A binder for this site on phosphoribosylglycinamide formyltransferase-1 has to cover exposed methionines and aromatic rings while accommodating the charged groups scattered among them. Burying the former is generally favorable, whereas taking water from the latter is costly unless they get polar partners in return.

Target sequence: MTNEQRAEALIQKYGFDFKKISKEEIRLLIKTEITHFQEGSSEYLRLLCGYLYCIGDISDVSLIERAKYDLNMDVGCMIDQEWIDSLKNGGIEDEYVRTRDEIIKSFIFYYKDFKAEDYEMYL

Starting minibinder, 80 residues: HPNPKELIKKLDKYIVFFKEETSKLDEVDEELAKLMDEMIQALEDVLNKIKDKITDEDREIIEAKINELKQIVKDFKKRG

Computed backbone of the complex, before any changes:
């Protein structure tokens, strides 16, 4: 499976009911990707980090930072610094960071119509 | 069947990241500049694969954003 197909499958499994997502499972999946990153796009790892953001446990800041900076530049580009900053500040709006609710809505908007076939010719 | 809107969203995130990372440095980091050039080349390769399958409007938007990335790297290299 491509990283886009892995992301699409996970979205089908969990949807956007963040309360029903096991953050322990998502943490394990992220740690696995950090040690054995599957060659290809960042979309699977991005989705995983976004799920942790939307669950909203501040203790996950360091894991998201590791994912963003420890792999490659595409992953670094695609994992938003705003997610890290928002977790640290408790979800408060400032000059560069939207409210937590706005960020969650944006995450849902990005992935609600996500199709692996749309990425067939990209990376 | 490419979706140019997804590539445009990706390019916007790349532009933000390039600006953020280069703004942290006073002098050029040659390794960083090389990685950025390689990423720009990969984006141009994607554009070349899809340019005949997308509208002229979307192609021009993508080209403008790739040129913005190139300008960020060019300005970064002038610091050294």
């Amino acid at each position: 499976m491509t990283n886009e197909q892995r992301a699409e499958a996970l979205i089908q499994k969990y949807g956007f009911d963040f309360k029903k997502i096991s953050k322990e499972e998502i943490r394990l999946l992220i740690k696995t990707e950090i040690t054995h990153f599957q060659e290809g796009s960042s979309e699977y790892l991005r989705l995983l980090c976004g799920y942790l953001y939307c669950i909203g446990d501040i203790s996950d800041v360091s894991l998201i930072e590791r994912a963003k900076y420890d792999l490659n530049m595409d992953v670094g580009c695609m994992i938003d610094q705003e997610w890290i900053d928002s977790l640290k500040n408790g979800g408060i709006e400032d000059e560069y960071v939207r409210t937590r609710d706005e960020i969650i809505k944006s995450f849902i908007f990005y992935y609600k119509d996500f199709k692996a076939e749309d990425y067939e010719m990209y990376l | 069947h490419p979706n140019p809107k997804e590539l445009i969203k990706k390019l916007d995130k790349y532009i933000v990241f390039f600006k953020e990372e280069t703004s942290k440095l006073d002098e050029v980091d040659e390794e960083l500049a090389k990685l950025m050039d390689e990423m720009i080349q990969a984006l141009e390769d994607v554009l070349n694969k899809i340019k005949d399958k997308i509208t002229d409007e979307d192609r021009e938007i993508i080209e403008a954003k790739i040129n913005e990335l190139k300008q960020i790297v060019k300005d970064f290299k002038k610091r050294g």

All structures and binding effects here were computed rather than measured, and may be mistaken.

In the starting model, binder helix 1 ran from target Y110, Y119 and Y122 to the patch formed by target M73, D74, C77 and M78, with helix 2 also reaching both regions. Each mutant was made from, and compared with, the best binder so far, called the reference.

## Mutant 1: K13→W/M39→H

The pair K13→W/M39→H was predicted to bind far worse than the start. In helix 1, K13 had lain against target M78 and paired with target D80, while M39 in helix 2 had covered target M73, D74 and C77. The mutant could not be placed reliably. Losing a salt bridge or putting a polar ring on that patch could each be costly, but the two effects were not separated.

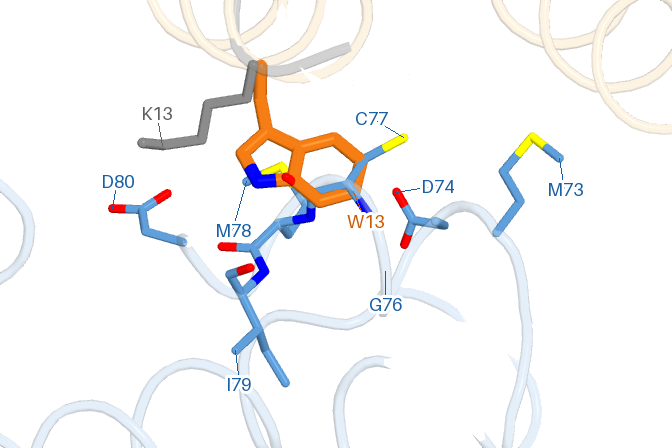
K13→W laid onto the earlier pose, with the old side chain gray, the new one orange and target residues, including M78 and D80, blue. Each close-up shows one of several predicted models, with close polar atoms joined by dashes; the text counts only contacts that most of the models share.

## Mutant 2: L7→R

L7→R, early in helix 1, was inferior by the score. Leucine had rested against target Y122, and with arginine no dependable binding geometry emerged. A charged group was probably a poor substitute for hydrocarbon beside that ring.

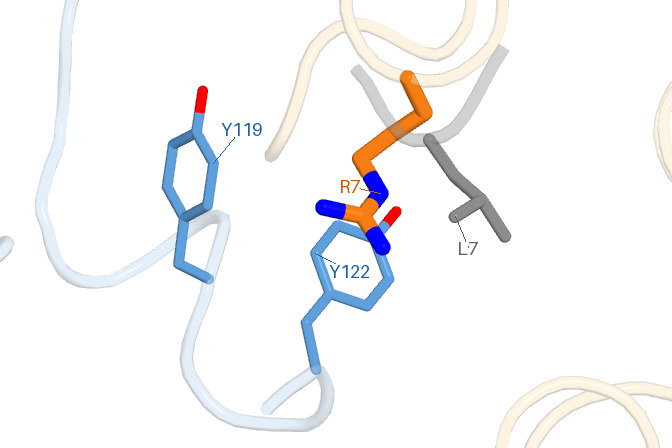
L7→R superimposed on the earlier pose, beside target Y119 and Y122.

## Mutant 3: E6→W

E6→W in helix 1 was predicted to be beneficial, and this mutant became the reference. Glutamate had contacted only target Y119, to which it hydrogen-bonded. Tryptophan reached target Y110, F114, D118, Y119 and Y122 and made a hydrogen bond to D118; binder L32 also settled against target M73. The broad indole plausibly suited this aromatic cluster, and it removed a negative charge from an acidic neighborhood.

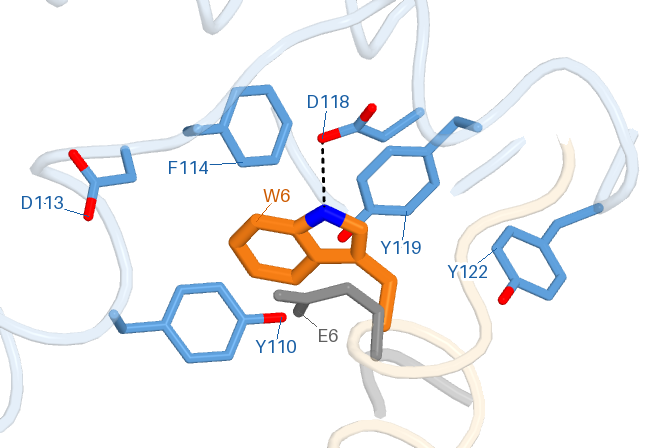
E6→W among target Y110, F114, D118, Y119 and Y122.

## Mutant 4: L7→M

The helix 1 mutation L7→M was predicted to be neutral and was not kept. Methionine still lay against target Y122, although the backbone hydrogen bond to that residue disappeared. Another nonpolar chain of similar size apparently served as well as leucine.

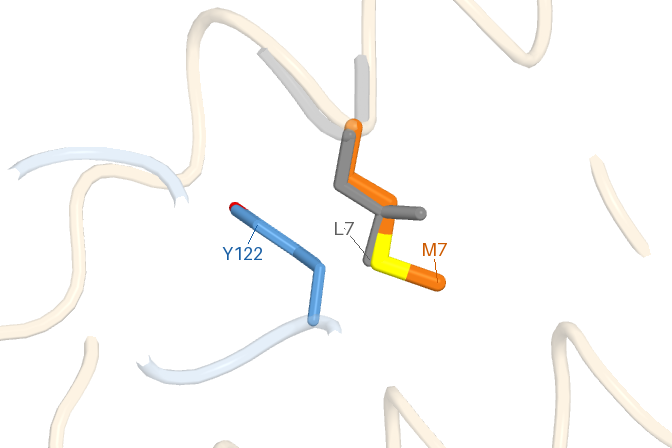
L7→M next to target Y122.

## Mutant 5: L35→A

Trimming helix 2 with L35→A left the score about level and the reference unchanged. Alanine retained the contact with target M73, while binder L32 lost its own. Leucine's extra bulk seemed to contribute little here.

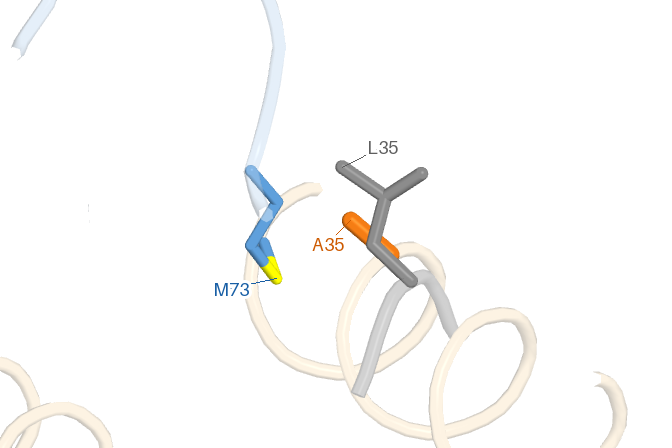
L35→A beside target M73.

## Mutant 6: F17→I

F17→I in helix 1 was predicted to be strongly deleterious. The phenyl ring had spanned target M73, G76 and C77, whereas isoleucine reached only C77, and binder L7 no longer packed against target Y122. A glycine leaves room on a helix surface for a flat ring to lie close, which a shorter, β-branched side chain probably could not exploit.

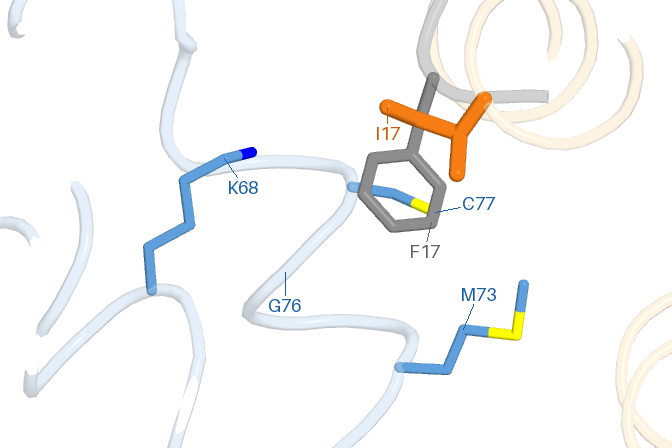
F17→I with target K68, M73, G76 and C77.

## Mutant 7: L7→Y

With L7→Y, the design was predicted to bind about as well as the reference, which stayed in place. Tyrosine stayed against target Y122 but lacked leucine's backbone hydrogen bond to it. There was evidently room for a ring at this helix 1 position, though this one brought no net advantage.

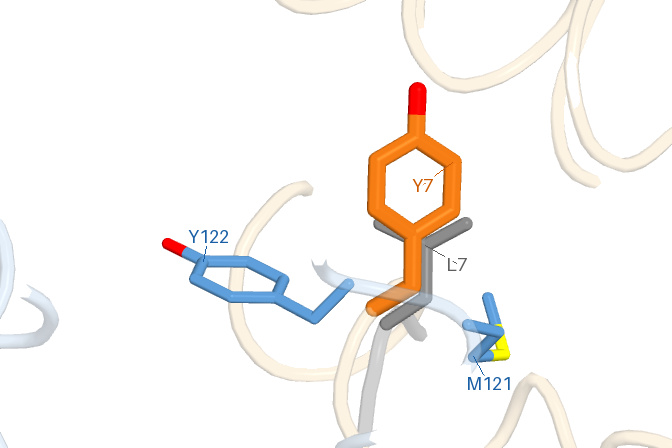
L7→Y near target M121 and Y122.

## Mutant 8: L7→F/E20→Y

L7→F/E20→Y, at opposite ends of helix 1, was superior by the score and became the reference. F7 kept the packing against target Y122 without the backbone hydrogen bond, and Y20 lay against target Q81, which glutamate had only grazed. Binder P4 gained contact with target M121 and binder E21 with target Y69, while binder L32 eased away from target M73. Better packing at either end could have been responsible.

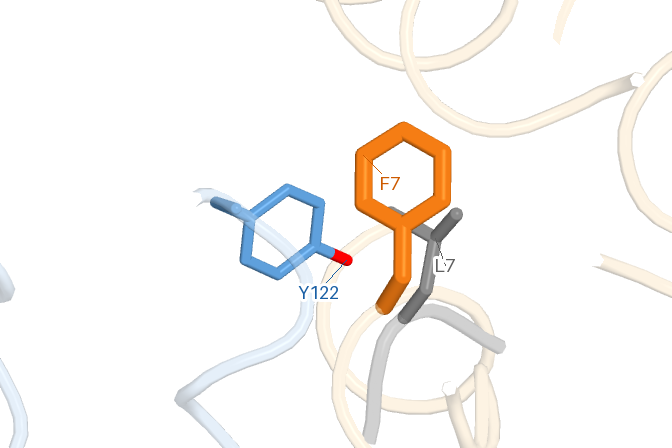
L7→F against target Y122.

## Mutant 9: Y20→S

Y20→S was predicted to be neutral, so tyrosine was retained. Serine gave up the contact with target Q81, and binder E21 stopped packing against target Y69. The ring at position 20 thus looked dispensable, suggesting that the preceding gain came from F7, from removing the glutamate, or from both.

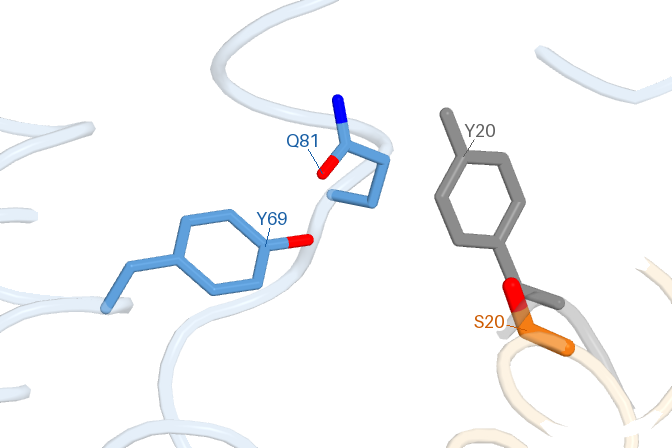
Y20→S with target Y69 and Q81.

## Mutant 10: L32→N

In helix 2, L32→N was neither superior nor inferior by the score and was set aside. Leucine had only brushed target M73, and asparagine made no lasting contact; packing between binder E21 and target Y69 was also lost. So marginal a position presumably had little need to be hydrophobic.

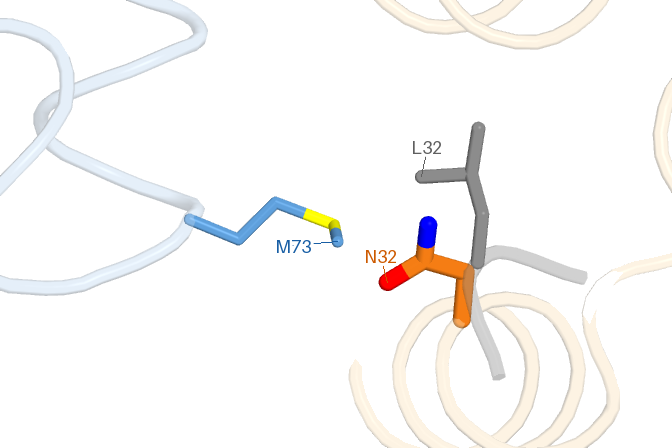
L32→N near target M73.

## Mutant 11: I54→F

The loop mutation I54→F made no appreciable difference to predicted binding and was not adopted. Isoleucine had been at the limit of contact with target M121. The larger phenylalanine found no stable partner, and binder P4 lost its contact with that methionine.

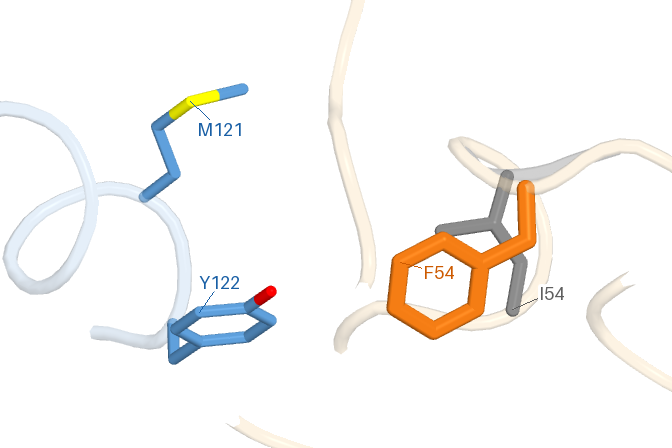
I54→F with target M121 and Y122.

## Mutant 12: W6→K/F17→E

W6→K/F17→E, exchanging two helix 1 rings for charges, was predicted to bind worse. K6 kept target Y119, lost target D118 and formed a salt bridge with target E4. E17 paired with target K68 and hydrogen-bonded to the backbone of target Q81, but gave up target M73 and G76 and approached the like charge of target D80. The binder shifted, and its P2 and P4 left target M121. The new ion pairs apparently did not repay the lost aromatic packing, though each mutation's share was unresolved.

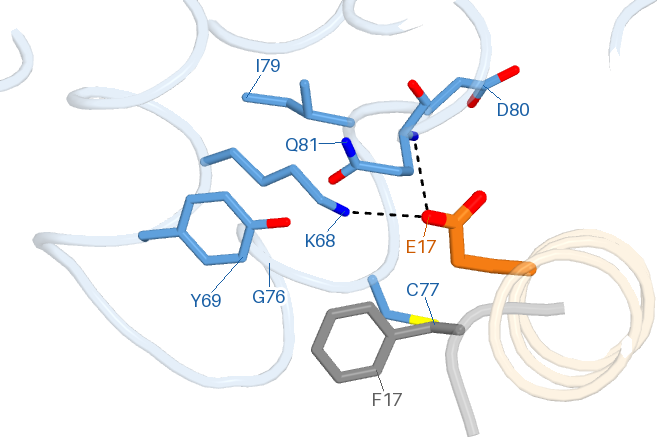
F17→E among target K68, C77, D80 and Q81.

## Mutant 13: E21→K/K53→L

The combination E21→K/K53→L was predicted to be deleterious. In helix 1, E21 had packed against and hydrogen-bonded to target Y69, and lysine did neither. Position 53 in helix 2 had no persistent contact before or after. Binder F17 picked up target Y69, while binder P4 lost target M121. The missing hydrogen bond offered the simplest explanation, but an effect of L53 could not be excluded.

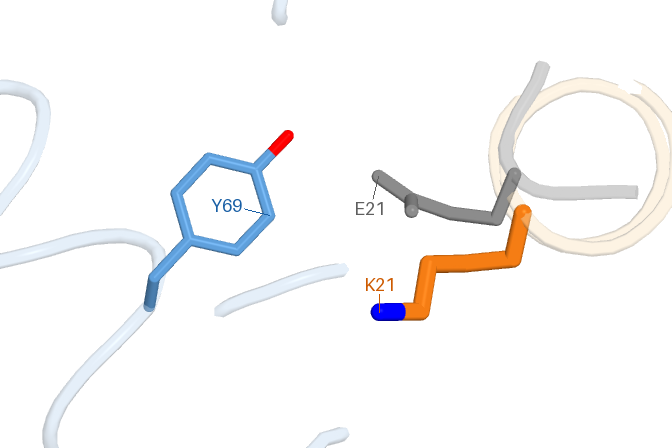
E21→K beside target Y69.

## Mutant 14: L35→Q

L35→Q in helix 2 was predicted to bind better and was carried forward. Glutamine touched target M73 more lightly than leucine had, while binder F18 gained packing there and binder P4 lost it at target M121. These contacts did not clearly explain the gain. Since alanine had been neutral, the amide itself may have suited a partly exposed position.

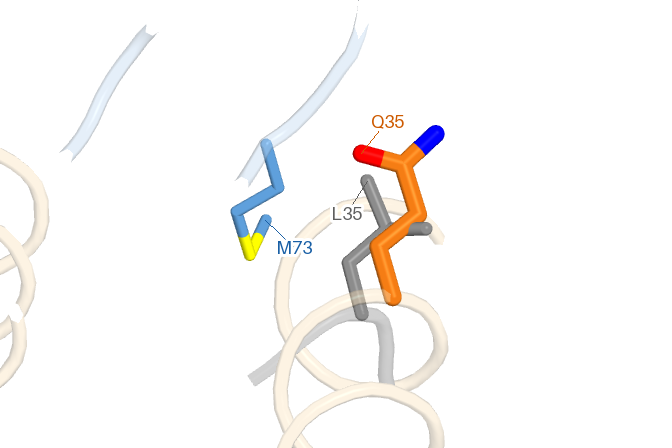
L35→Q next to target M73.

## Mutant 15: K9→V

By the score, K9→V in helix 1 was superior, and it joined the reference. Both side chains lay against target Y110, but with valine present, binder K5 formed a salt bridge with target D113 and binder W6 packed against the same aspartate. Binder F17 gained target Y69, while binder F18 drew back from target M73. A compact nonpolar residue may have let its neighbors seat more closely.

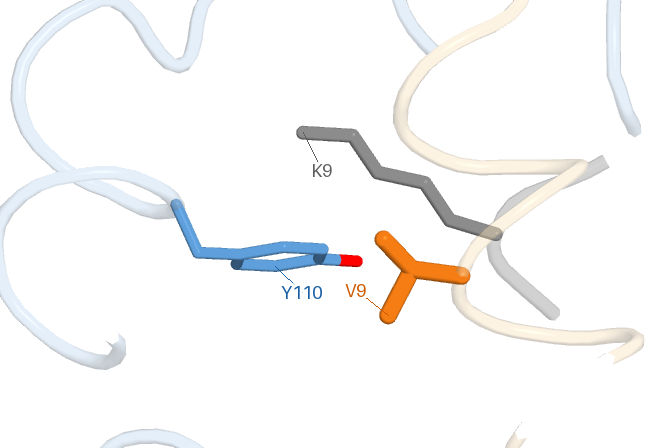
K9→V against target Y110.

## Mutant 16: F18→N

F18→N in helix 1 was predicted to bind worse. Neither residue did more than skim target M73 and C77, yet binder K10 lost its salt bridge with target D74, and binder F17 lost target Y69 and M73. The phenylalanine probably acted indirectly, supporting the side chains that made those contacts.

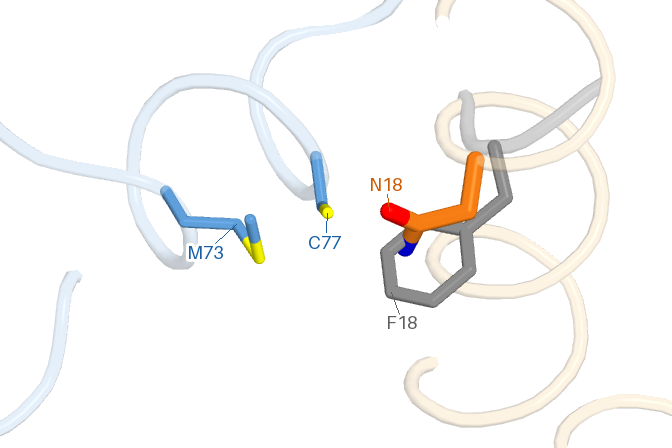
F18→N near target M73 and C77.

## Mutant 17: K49→L

Late in helix 2, K49→L was predicted to be deleterious. Lysine had donated a hydrogen bond to the backbone of target L123, which a leucine side chain cannot do, and no steady contact replaced it. Binder V46 also came off target Y122, and binder K5 lost its pairing with target D113. The lysine may have helped secure the end of the target chain.

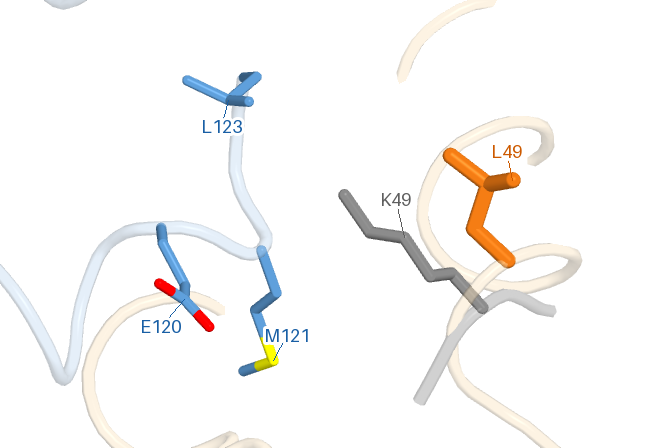
K49→L with target E120, M121 and L123.

## Mutant 18: P2→K/M39→S

P2→K/M39→S was predicted to be neutral and was not retained. In the N-terminal loop, lysine preserved proline's contact with target M121; in helix 2, serine kept target M73 but not D74. Binder F18 gained target M73, while binder N3 and P4 lost their interactions with target Y122, and binder K5 its salt bridge. Either both mutations were tolerated or their effects offset each other.

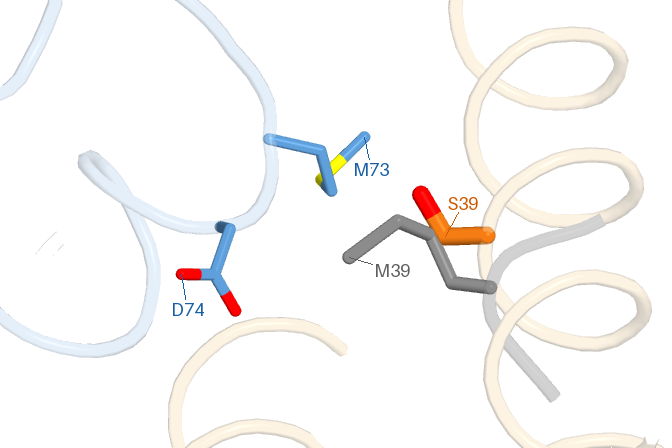
M39→S beside target M73 and D74.

## Mutant 19: Y14→F

Removing a hydroxyl from helix 1 with Y14→F gave a mutant that was inferior by the score. Tyrosine had hydrogen-bonded to target D74 and packed against both it and target C77; phenylalanine kept only C77. Binder F17 lost target Y69 and M73, although binder F18 gained the latter. The hydroxyl likely mattered as a partner for a carboxylate lying amid nonpolar contacts.

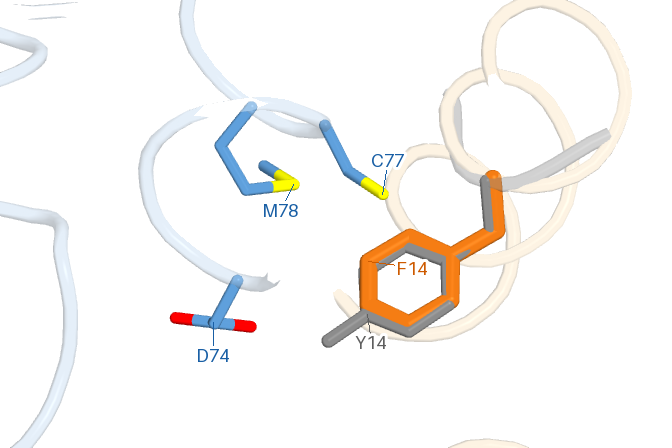
Y14→F with target D74, C77 and M78.

## The final design and what the target favors

The best design was mutant 14 with K9→V added, that is, mutant 15. It carried E6→W/L7→F/K9→V/E20→Y/L35→Q and was predicted to bind far better than the start.

Final sequence: HPNPKWFIVKLDKYIVFFKYETSKLDEVDEELAKQMDEMIQALEDVLNKIKDKITDEDREIIEAKINELKQIVKDFKKRG

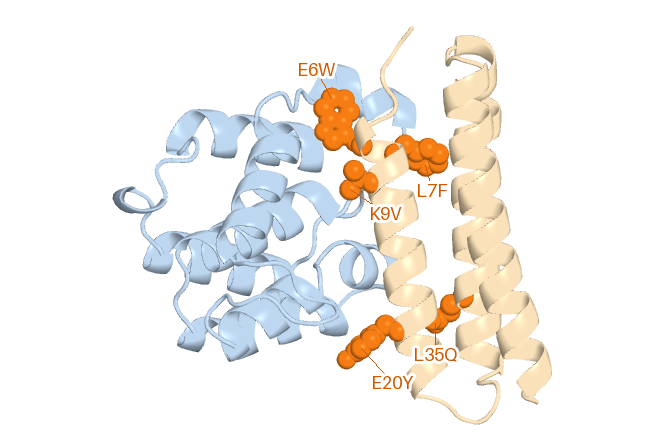
The whole final complex, with the target pale blue, the binder pale orange and side chains that differ from the start as orange spheres.

The predictions favored a binder whose first helix set aromatic rings on both nonpolar regions: tryptophan at position 6 among target Y110, F114 and Y119, and phenylalanine at 17 across target M73, G76 and C77, apparently supported by binder F18. They also favored an uncharged, hydrophobic or aromatic side chain at 7 against target Y122, and valine over lysine at 9 against target Y110.

Around that packing, the preferred designs kept specific polar partners: binder Y14 and K10 for target D74, binder K49 for the backbone of target L123 and, on the weaker evidence of double mutants, binder E21 for target Y69 and binder K13 for target D80. Binder positions 20, 32 and 54 were permissive, and glutamine was preferred at 35. The predictions argued against arginine at 7, replacing the rings at 6, 17 and 18 with smaller or charged side chains, and removing the hydrogen-bond donors at 14 and 49 in exchange for more hydrophobic surface.